The target is an acyl-CoA-binding protein from Bacteroidota, a small helical carrier of fatty acyl-CoA esters.

Target sequence: MSNLKENFEQAVKESKELSKRPDNETLLKLYSLYKQATDGDMPDDTEKPKMFDFVAQAKYDAWKNRKGTSGDEAMQAYVDLVTALKEK

The binder is a 120-residue nanobody that starts as: QLQLVESGGGLVQPGGSLRLSCEASGFIFDYSFDGWYRQAPGKQRELVAYIVNNGRTAYADSVKGRFTISRDNAKNTVYLQMNSLRPEDTAIYYCAKIVFLTLRSARTYWGKGTPVTVSS

Predicted structure:
Amino acid sequence: MSNLKENFEQAVKESKELSKRPDNETLLKLYSLYKQATDGDMPDDTEKPKMFDFVAQAKYDAWKNRKGTSGDEAMQAYVDLVTALKEK
Amino acid sequence: QLQLVESGGGLVQPGGSLRLSCEASGFIFDYSFDGWYRQAPGKQRELVAYIVNNGRTAYADSVKGRFTISRDNAKNTVYLQMNSLRPEDTAIYYCAKIVFLTLRSARTYWGKGTPVTVSS
Repeated sequence: MSNLKENFEQAVKESKELSKRPDNETLLKLYSLYKQATDGDMPDDTEKPKMFDFVAQAKYDAWKNRKGTSGDEAMQAYVDLVTALKEK
Repeated sequence: QLQLVESGGGLVQPGGSLRLSCEASGFIFDYSFDGWYRQAPGKQRELVAYIVNNGRTAYADSVKGRFTISRDNAKNTVYLQMNSLRPEDTAIYYCAKIVFLTLRSARTYWGKGTPVTVSS
């Protein structure tokens, strides 16, 4: 649906303008939904981050665990999450 | 306050096995990994293994295939099963909580440590 992509792009802008910084779990959700929405499933041959790079490991896991979620589902989930964060 | 209490260390012969336990109590972070570090005499503390919130595990190359990290969330306890032990595994083993301060940095909290000695 054309409105979904526009809503998604607007939510991406608004996520950078939140008055209160979300907690780390929520930031990982935003990151992984964004990647799933824009890039789809993580490719099977994606290079694993180094063991000691804990942040990269968390991001890799979060995106990989979205495998099978459609781009449209990820876009809608992203919009819903940003909307909820704004209402806080 | 976060408290980490290790147990299960001791003296064991090469080829033997030990199971370390770490009970966590106190403050619960919104996102963290559970892990084990070790420090041999005269050496720097090194990461051995960790387990992430979703259960995925990671291991240092020196212990892959011999050590297994696991977690029992009902008991707030993390385990390190150490098989096929070698003298070079001799170290103080520390339970660790790896806490994300931001999505750009993490901090590691350690327990008191439990000594493991592997010798004939």

The site spans two stretches of the target, R21 to L28 and K48 to N65, each part loop and part helix. Numbering is sequential along each chain, with no antibody scheme. All structures and outcomes here are computed predictions, not laboratory measurements. Each variant changes the binder and is compared with the current lead, initially the starting design.

Does F33L+F100N undermine the current lead, whose F33 (CDR1) and F100 (CDR3) both rest against target F54 and A58, with F100 also touching V55 and making a backbone hydrogen bond to N24?

Yes, it undermines predicted binding, and no reliable pose emerges. Losing both rings probably leaves this hydrophobic patch poorly covered, though their contributions cannot be separated.

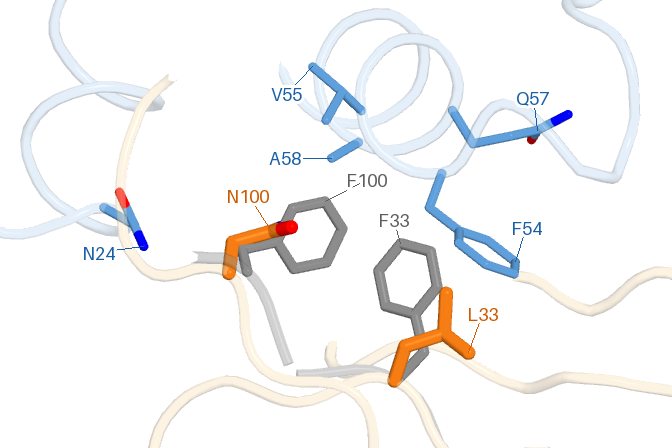
F33L+F100N is overlaid on the earlier pose near target N24, F54, V55 and A58, with old side chains gray, new ones orange and target residues blue. Only one of the repeated predictions is pictured each time, with dashes for its possible hydrogen bonds; the text follows the consensus of the predictions, so the two can differ.

Does R104Y+A106E enhance binding, given that CDR3 residue R104 only grazes target V55 and A106 sits against target F54?

No, it reduces predicted binding and leaves the pose uncertain. A charged glutamate may suit F54 poorly, but the tyrosine could also be responsible.

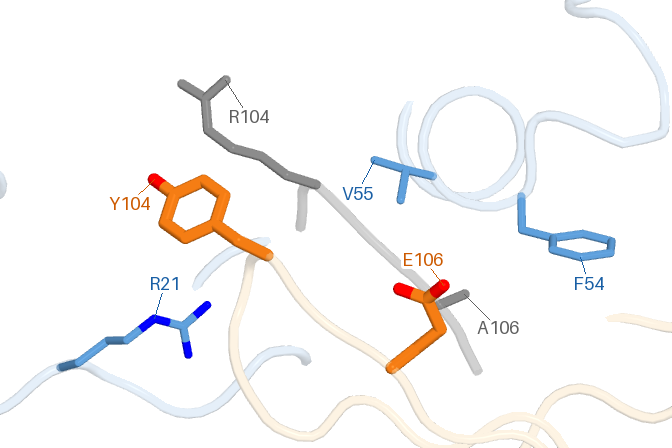
R104Y+A106E is overlaid on the earlier pose near target R21, F54 and V55.

Is R104D alone, at that position skimming target V55, enhancing, neutral or detrimental for affinity?

Detrimental, by prediction, with no dependable pose. The arginine's faint contact does not explain the loss.

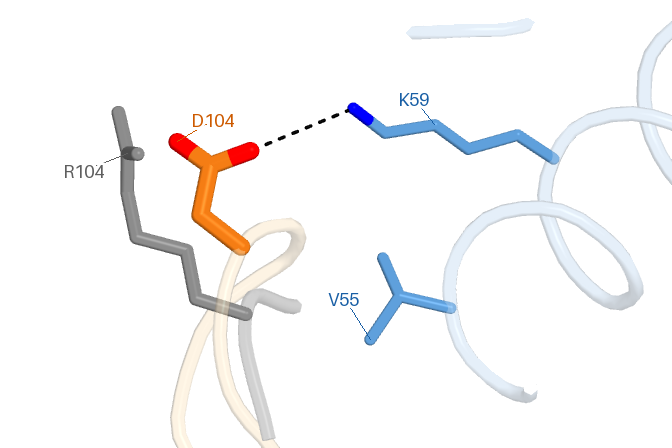
R104D is shown beside target V55 and K59.

Does L103F, replacing a CDR3 leucine nestled against target L27 and L28, make this a weaker binder?

Yes, it is predicted to be weaker, and its placement is unclear. A rigid ring may fit less easily against these leucines than an aliphatic chain does.

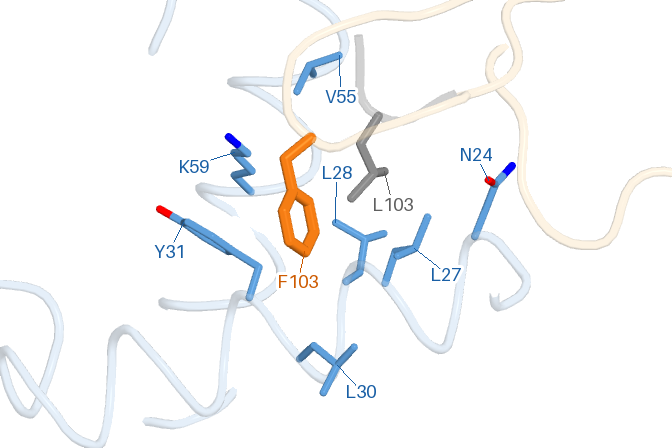
L103F is shown among target N24, L27, L28 and K59.

Does Y31T+Y50R undermine the current lead, where binder Y31 (CDR1) touches target L28 and A58, and Y50 (CDR2) lies against target M51 and F54 while hydrogen bonding to Q57 and the M51 backbone?

Yes, modelled binding suffers, and the pose is unresolved. A small threonine and a charged arginine probably cannot replace the packing of two aromatic rings.

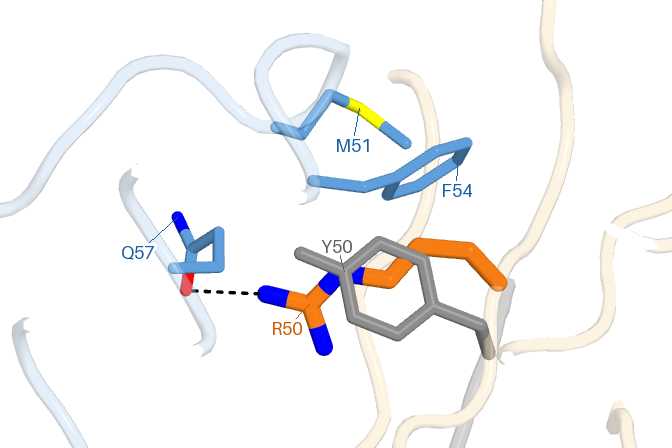
Y50R is shown beside target M51, F54 and Q57.

Does T102N, at a CDR3 position that only brushes target R21, N24 and V55, enhance binding?

Yes, it greatly enhances predicted binding and becomes the current lead. N102 settles against target R21 and makes a backbone hydrogen bond to target N24, which also gains hydrogen bonds from binder D30 and the L103 backbone. Replacing the beta-branched threonine plausibly lets the loop adopt a shape that presents its backbone to N24.

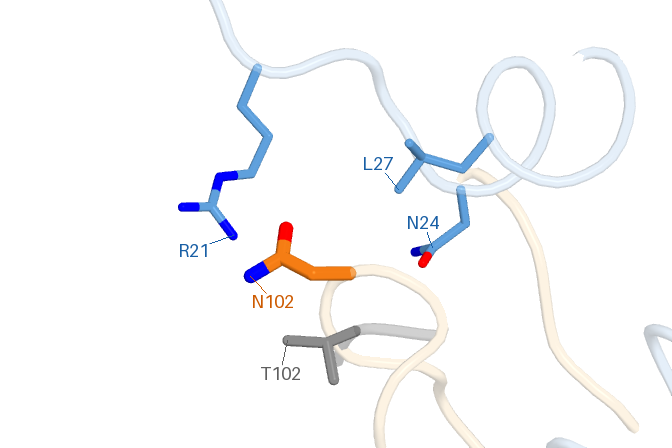
T102N is shown beside target R21, N24 and L27.

Is N102F+A106W enhancing, neutral or detrimental, given that binder N102 engages target R21 and N24 and A106 meets target F54?

Strongly detrimental to computed affinity, with no trustworthy pose. The large rings may crowd CDR3 out of position, and the asparagine that just helped is gone.

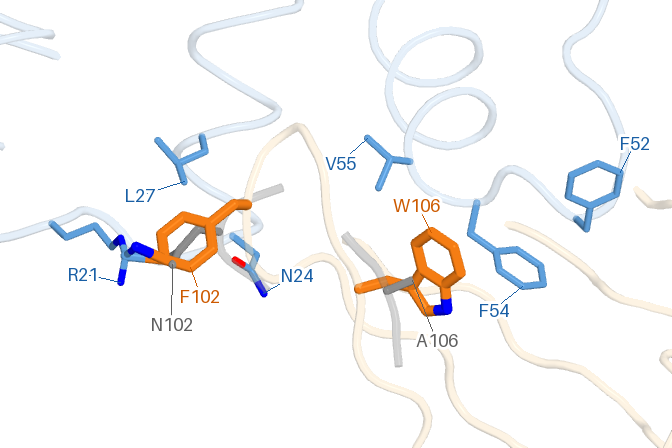
N102F+A106W is shown with target R21, N24, F52 and F54.

Does D30R+Y59F make a weaker binder, when D30 (CDR1) lies against the like-charged target D23 and touches and hydrogen bonds to N24, while Y59 (CDR2) scarcely reaches target M51?

Yes, weaker in the prediction. R30 only grazes target E25, and F59 stays marginal at M51. Binder R56 loses its packing against target D61, N102 its packing against R21, and L103 its backbone bond to N24. Any relief of charge repulsion seems outweighed by these losses.

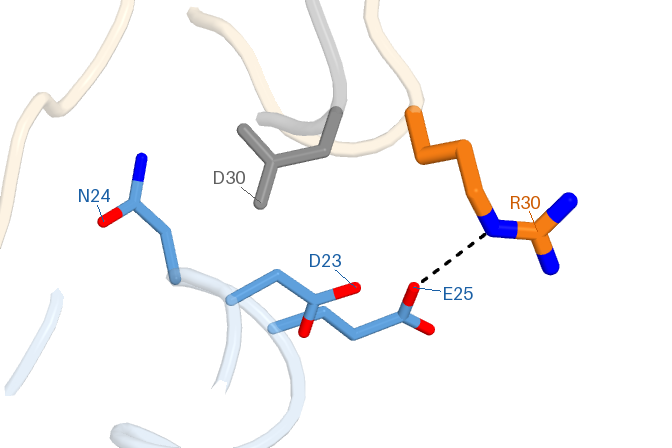
D30R is shown beside target D23, N24 and E25.

Does R56H+Y59M undermine the current lead, in which Y59 brushes target M51 and R56 (CDR2), though near the positive target K48, hydrogen bonds to Q57 and forms a closely packed salt bridge with D61?

Yes, it badly undermines predicted binding, and no clear pose remains. Histidine is shorter and mostly uncharged, so it probably cannot keep the salt bridge, although Y59M may contribute.

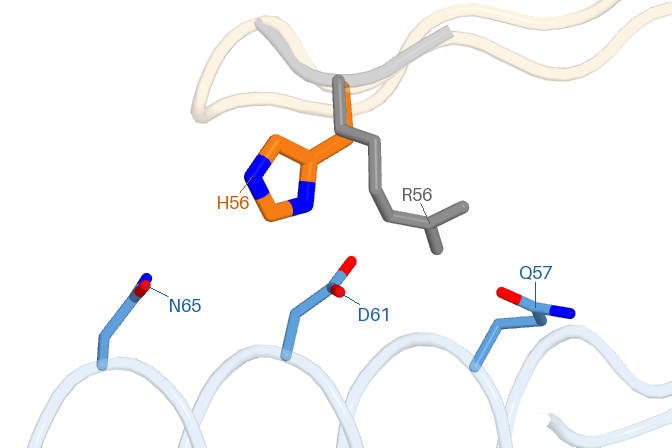
R56H is overlaid on the earlier pose near target Q57, D61 and N65.

Does I98Y+L103Y enhance binding, where CDR3 residue I98 touches target F54, and L103 touches target L27, L28 and K59 while its backbone bonds to N24?

No, it sharply reduces expected binding, and the binder cannot be placed with confidence. As with L103F, a ring at 103 may be too bulky, and a tyrosine at 98 could add crowding at F54.

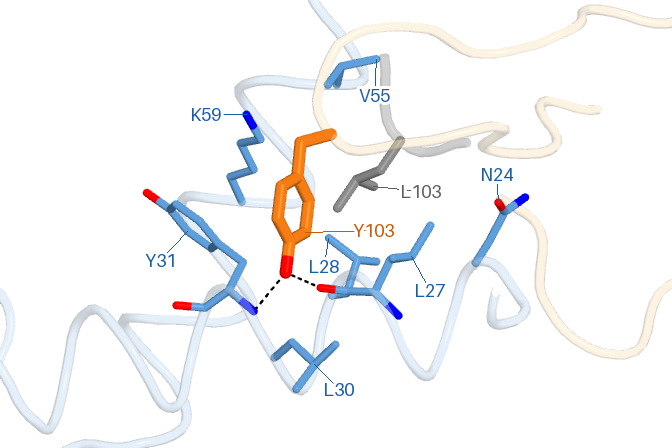
L103Y is shown among target N24, L27, L28 and K59.

Is S32V, at a CDR1 position with no consistent target contact, enhancing, neutral or detrimental?

Strongly detrimental in the prediction, leaving no settled pose. Direct contacts do not explain this. The serine may help shape the loop that positions its binder neighbors Y31 and F33.

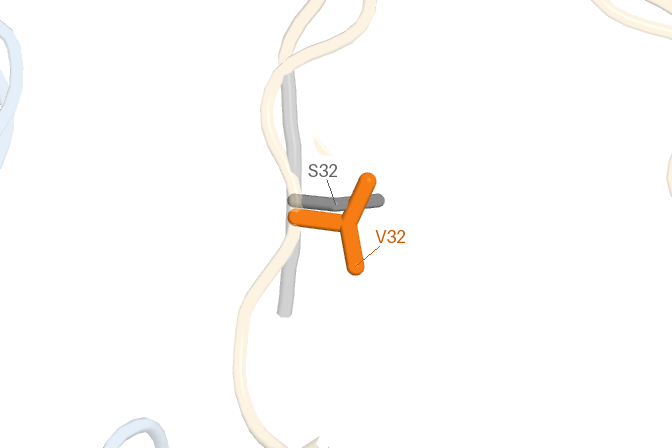
S32V is shown with no target residue close enough to draw.

Does V52A+L103M make a weaker binder, given that V52 (CDR2) hardly reaches target D61, while L103 lies against target L27, L28 and K59 and bonds to N24 through its backbone?

No, it is predicted to be a stronger one, and both changes enter the current lead. M103 keeps the backbone bond and rests against target N24, L27 and L28, though no longer K59. A52 remains peripheral, and binder Y50 loses its hydrogen bond to the target M51 backbone. Flexible methionine may follow this surface better than leucine, but neither change is tested alone.

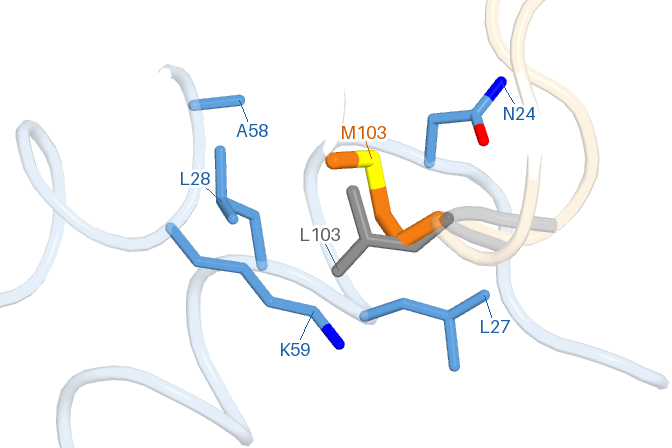
L103M is shown among target N24, L27, L28 and K59.

Does D30F undermine the current lead, in which D30 now only skims target N24 and E25?

Yes, it severely undermines modelled binding. F30 merely brushes E25. Binder M103 gains contact with target K59, but binder Y31 loses its contact with N24, and N102 loses both its packing against R21 and its backbone bond to N24. The ring appears to unsettle the nearby interface while adding little itself.

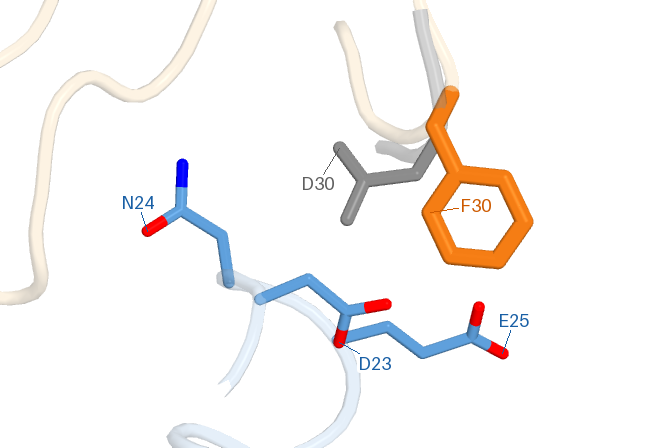
D30F is shown beside target D23, N24 and E25.

Does D30L+Y50F enhance binding, with D30 at the fringe of target N24 and E25, and Y50 lying against target M51, F54 and Q57 and hydrogen bonding to Q57?

Yes, it enhances predicted binding, and this variant becomes the current lead. L30 has no lasting target contact, while F50 keeps the ring's packing without the hydrogen bond. The hydroxyl therefore looks dispensable, but the contacts do not reveal which change brings the gain.

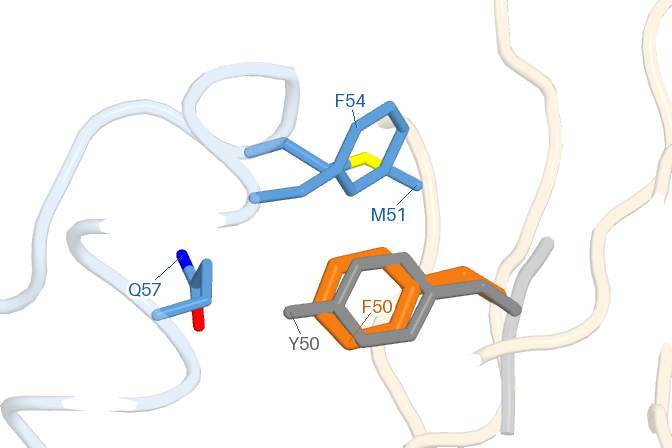
Y50F is shown beside target M51, F54 and Q57.

Is R56H+R104K enhancing, neutral or detrimental, given that binder R56 pairs with target D61 and hydrogen bonds to Q57, while R104 grazes target V55?

Strongly detrimental to predicted affinity, with the pose left in doubt. Lysine preserves the charge at 104, and both variants carrying R56H fare badly. That points to the salt bridge, although R56H is never isolated.

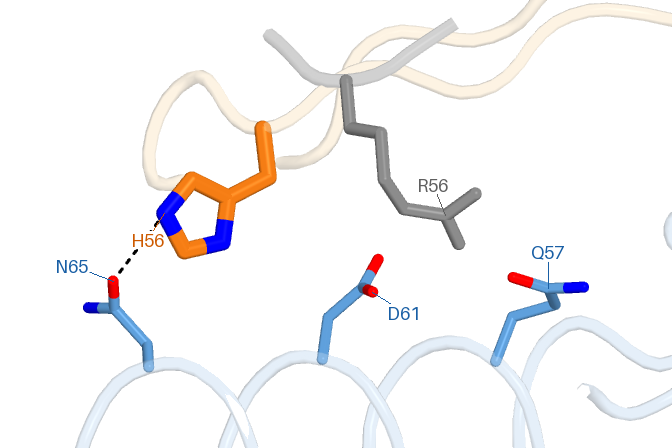
R56H is shown beside target Q57, D61 and N65.

Does M103L+R104S make a weaker binder, when M103 rests against target N24, L27 and L28 with a backbone bond to N24, and R104 just reaches target V55?

Yes, it is predicted to be much weaker. L103 touches the target's L27, L28, Y31 and K59, and its backbone bonds to K59 instead of N24, while S104 stays marginal. Binder F100 gains contact with target A58, and L101 a backbone bond to target R21, but N102 lets go of R21 and N24, and A106 leaves F54. CDR3 seems to shift as a whole. Since earlier leads accommodate leucine at 103, losing R104 may be part of the cause.

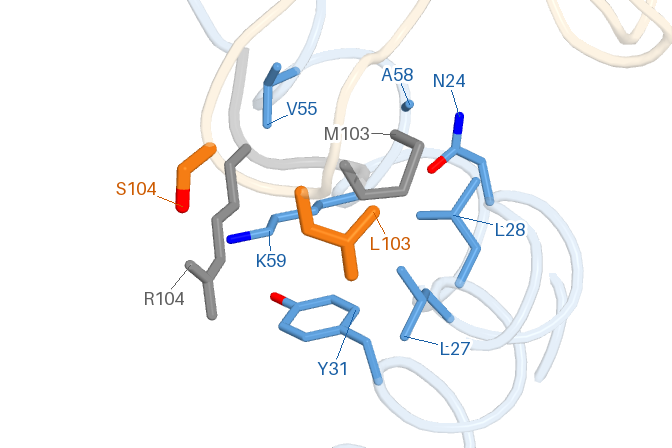
M103L+R104S is shown among target N24, L27, L28, Y31, V55 and K59.

The best design overall carries D30L+Y50F+V52A+T102N+L103M and is predicted to bind far better than the start, with a confidently modelled interface.

Its sequence is: QLQLVESGGGLVQPGGSLRLSCEASGFIFLYSFDGWYRQAPGKQRELVAFIANNGRTAYADSVKGRFTISRDNAKNTVYLQMNSLRPEDTAIYYCAKIVFLNMRSARTYWGKGTPVTVSS

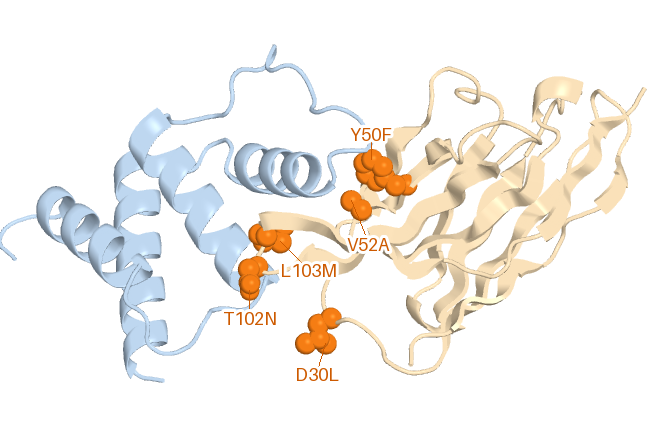
The whole final complex shows the target in pale blue and the binder in pale orange, with side chains that differ from the start as orange spheres.

What does this target want from a binder?

The predictions favor a hydrophobic cover over target F54, supplied by binder F33, L47, F50, I98, F100 and A106, with binder L47, F50 and A58 also covering target M51. They favor keeping rings at 33, 50 and 100, an aliphatic chain at 98 and a small one at 106, though this evidence comes from paired changes. Beside that patch, they favor a long, positive arginine at 56 to reach target D61 and Q57.

The other anchor is target N24, which hydrogen bonds to the binder backbone at 100, 102 and 103. Asparagine at 102 gives the clearest predicted gain, while methionine at 103 and binder Y31 cover N24 and the helix surface around target L28.

The predictions disfavor rings at binder positions 30 and 103, and variants with bulky residues at 98, 102 or 106, or new charges beside target F54, also fall behind. They favor retaining binder S32 and R104 as well: these residues touch the target little or not at all, yet every variant that replaces either is predicted to bind less well.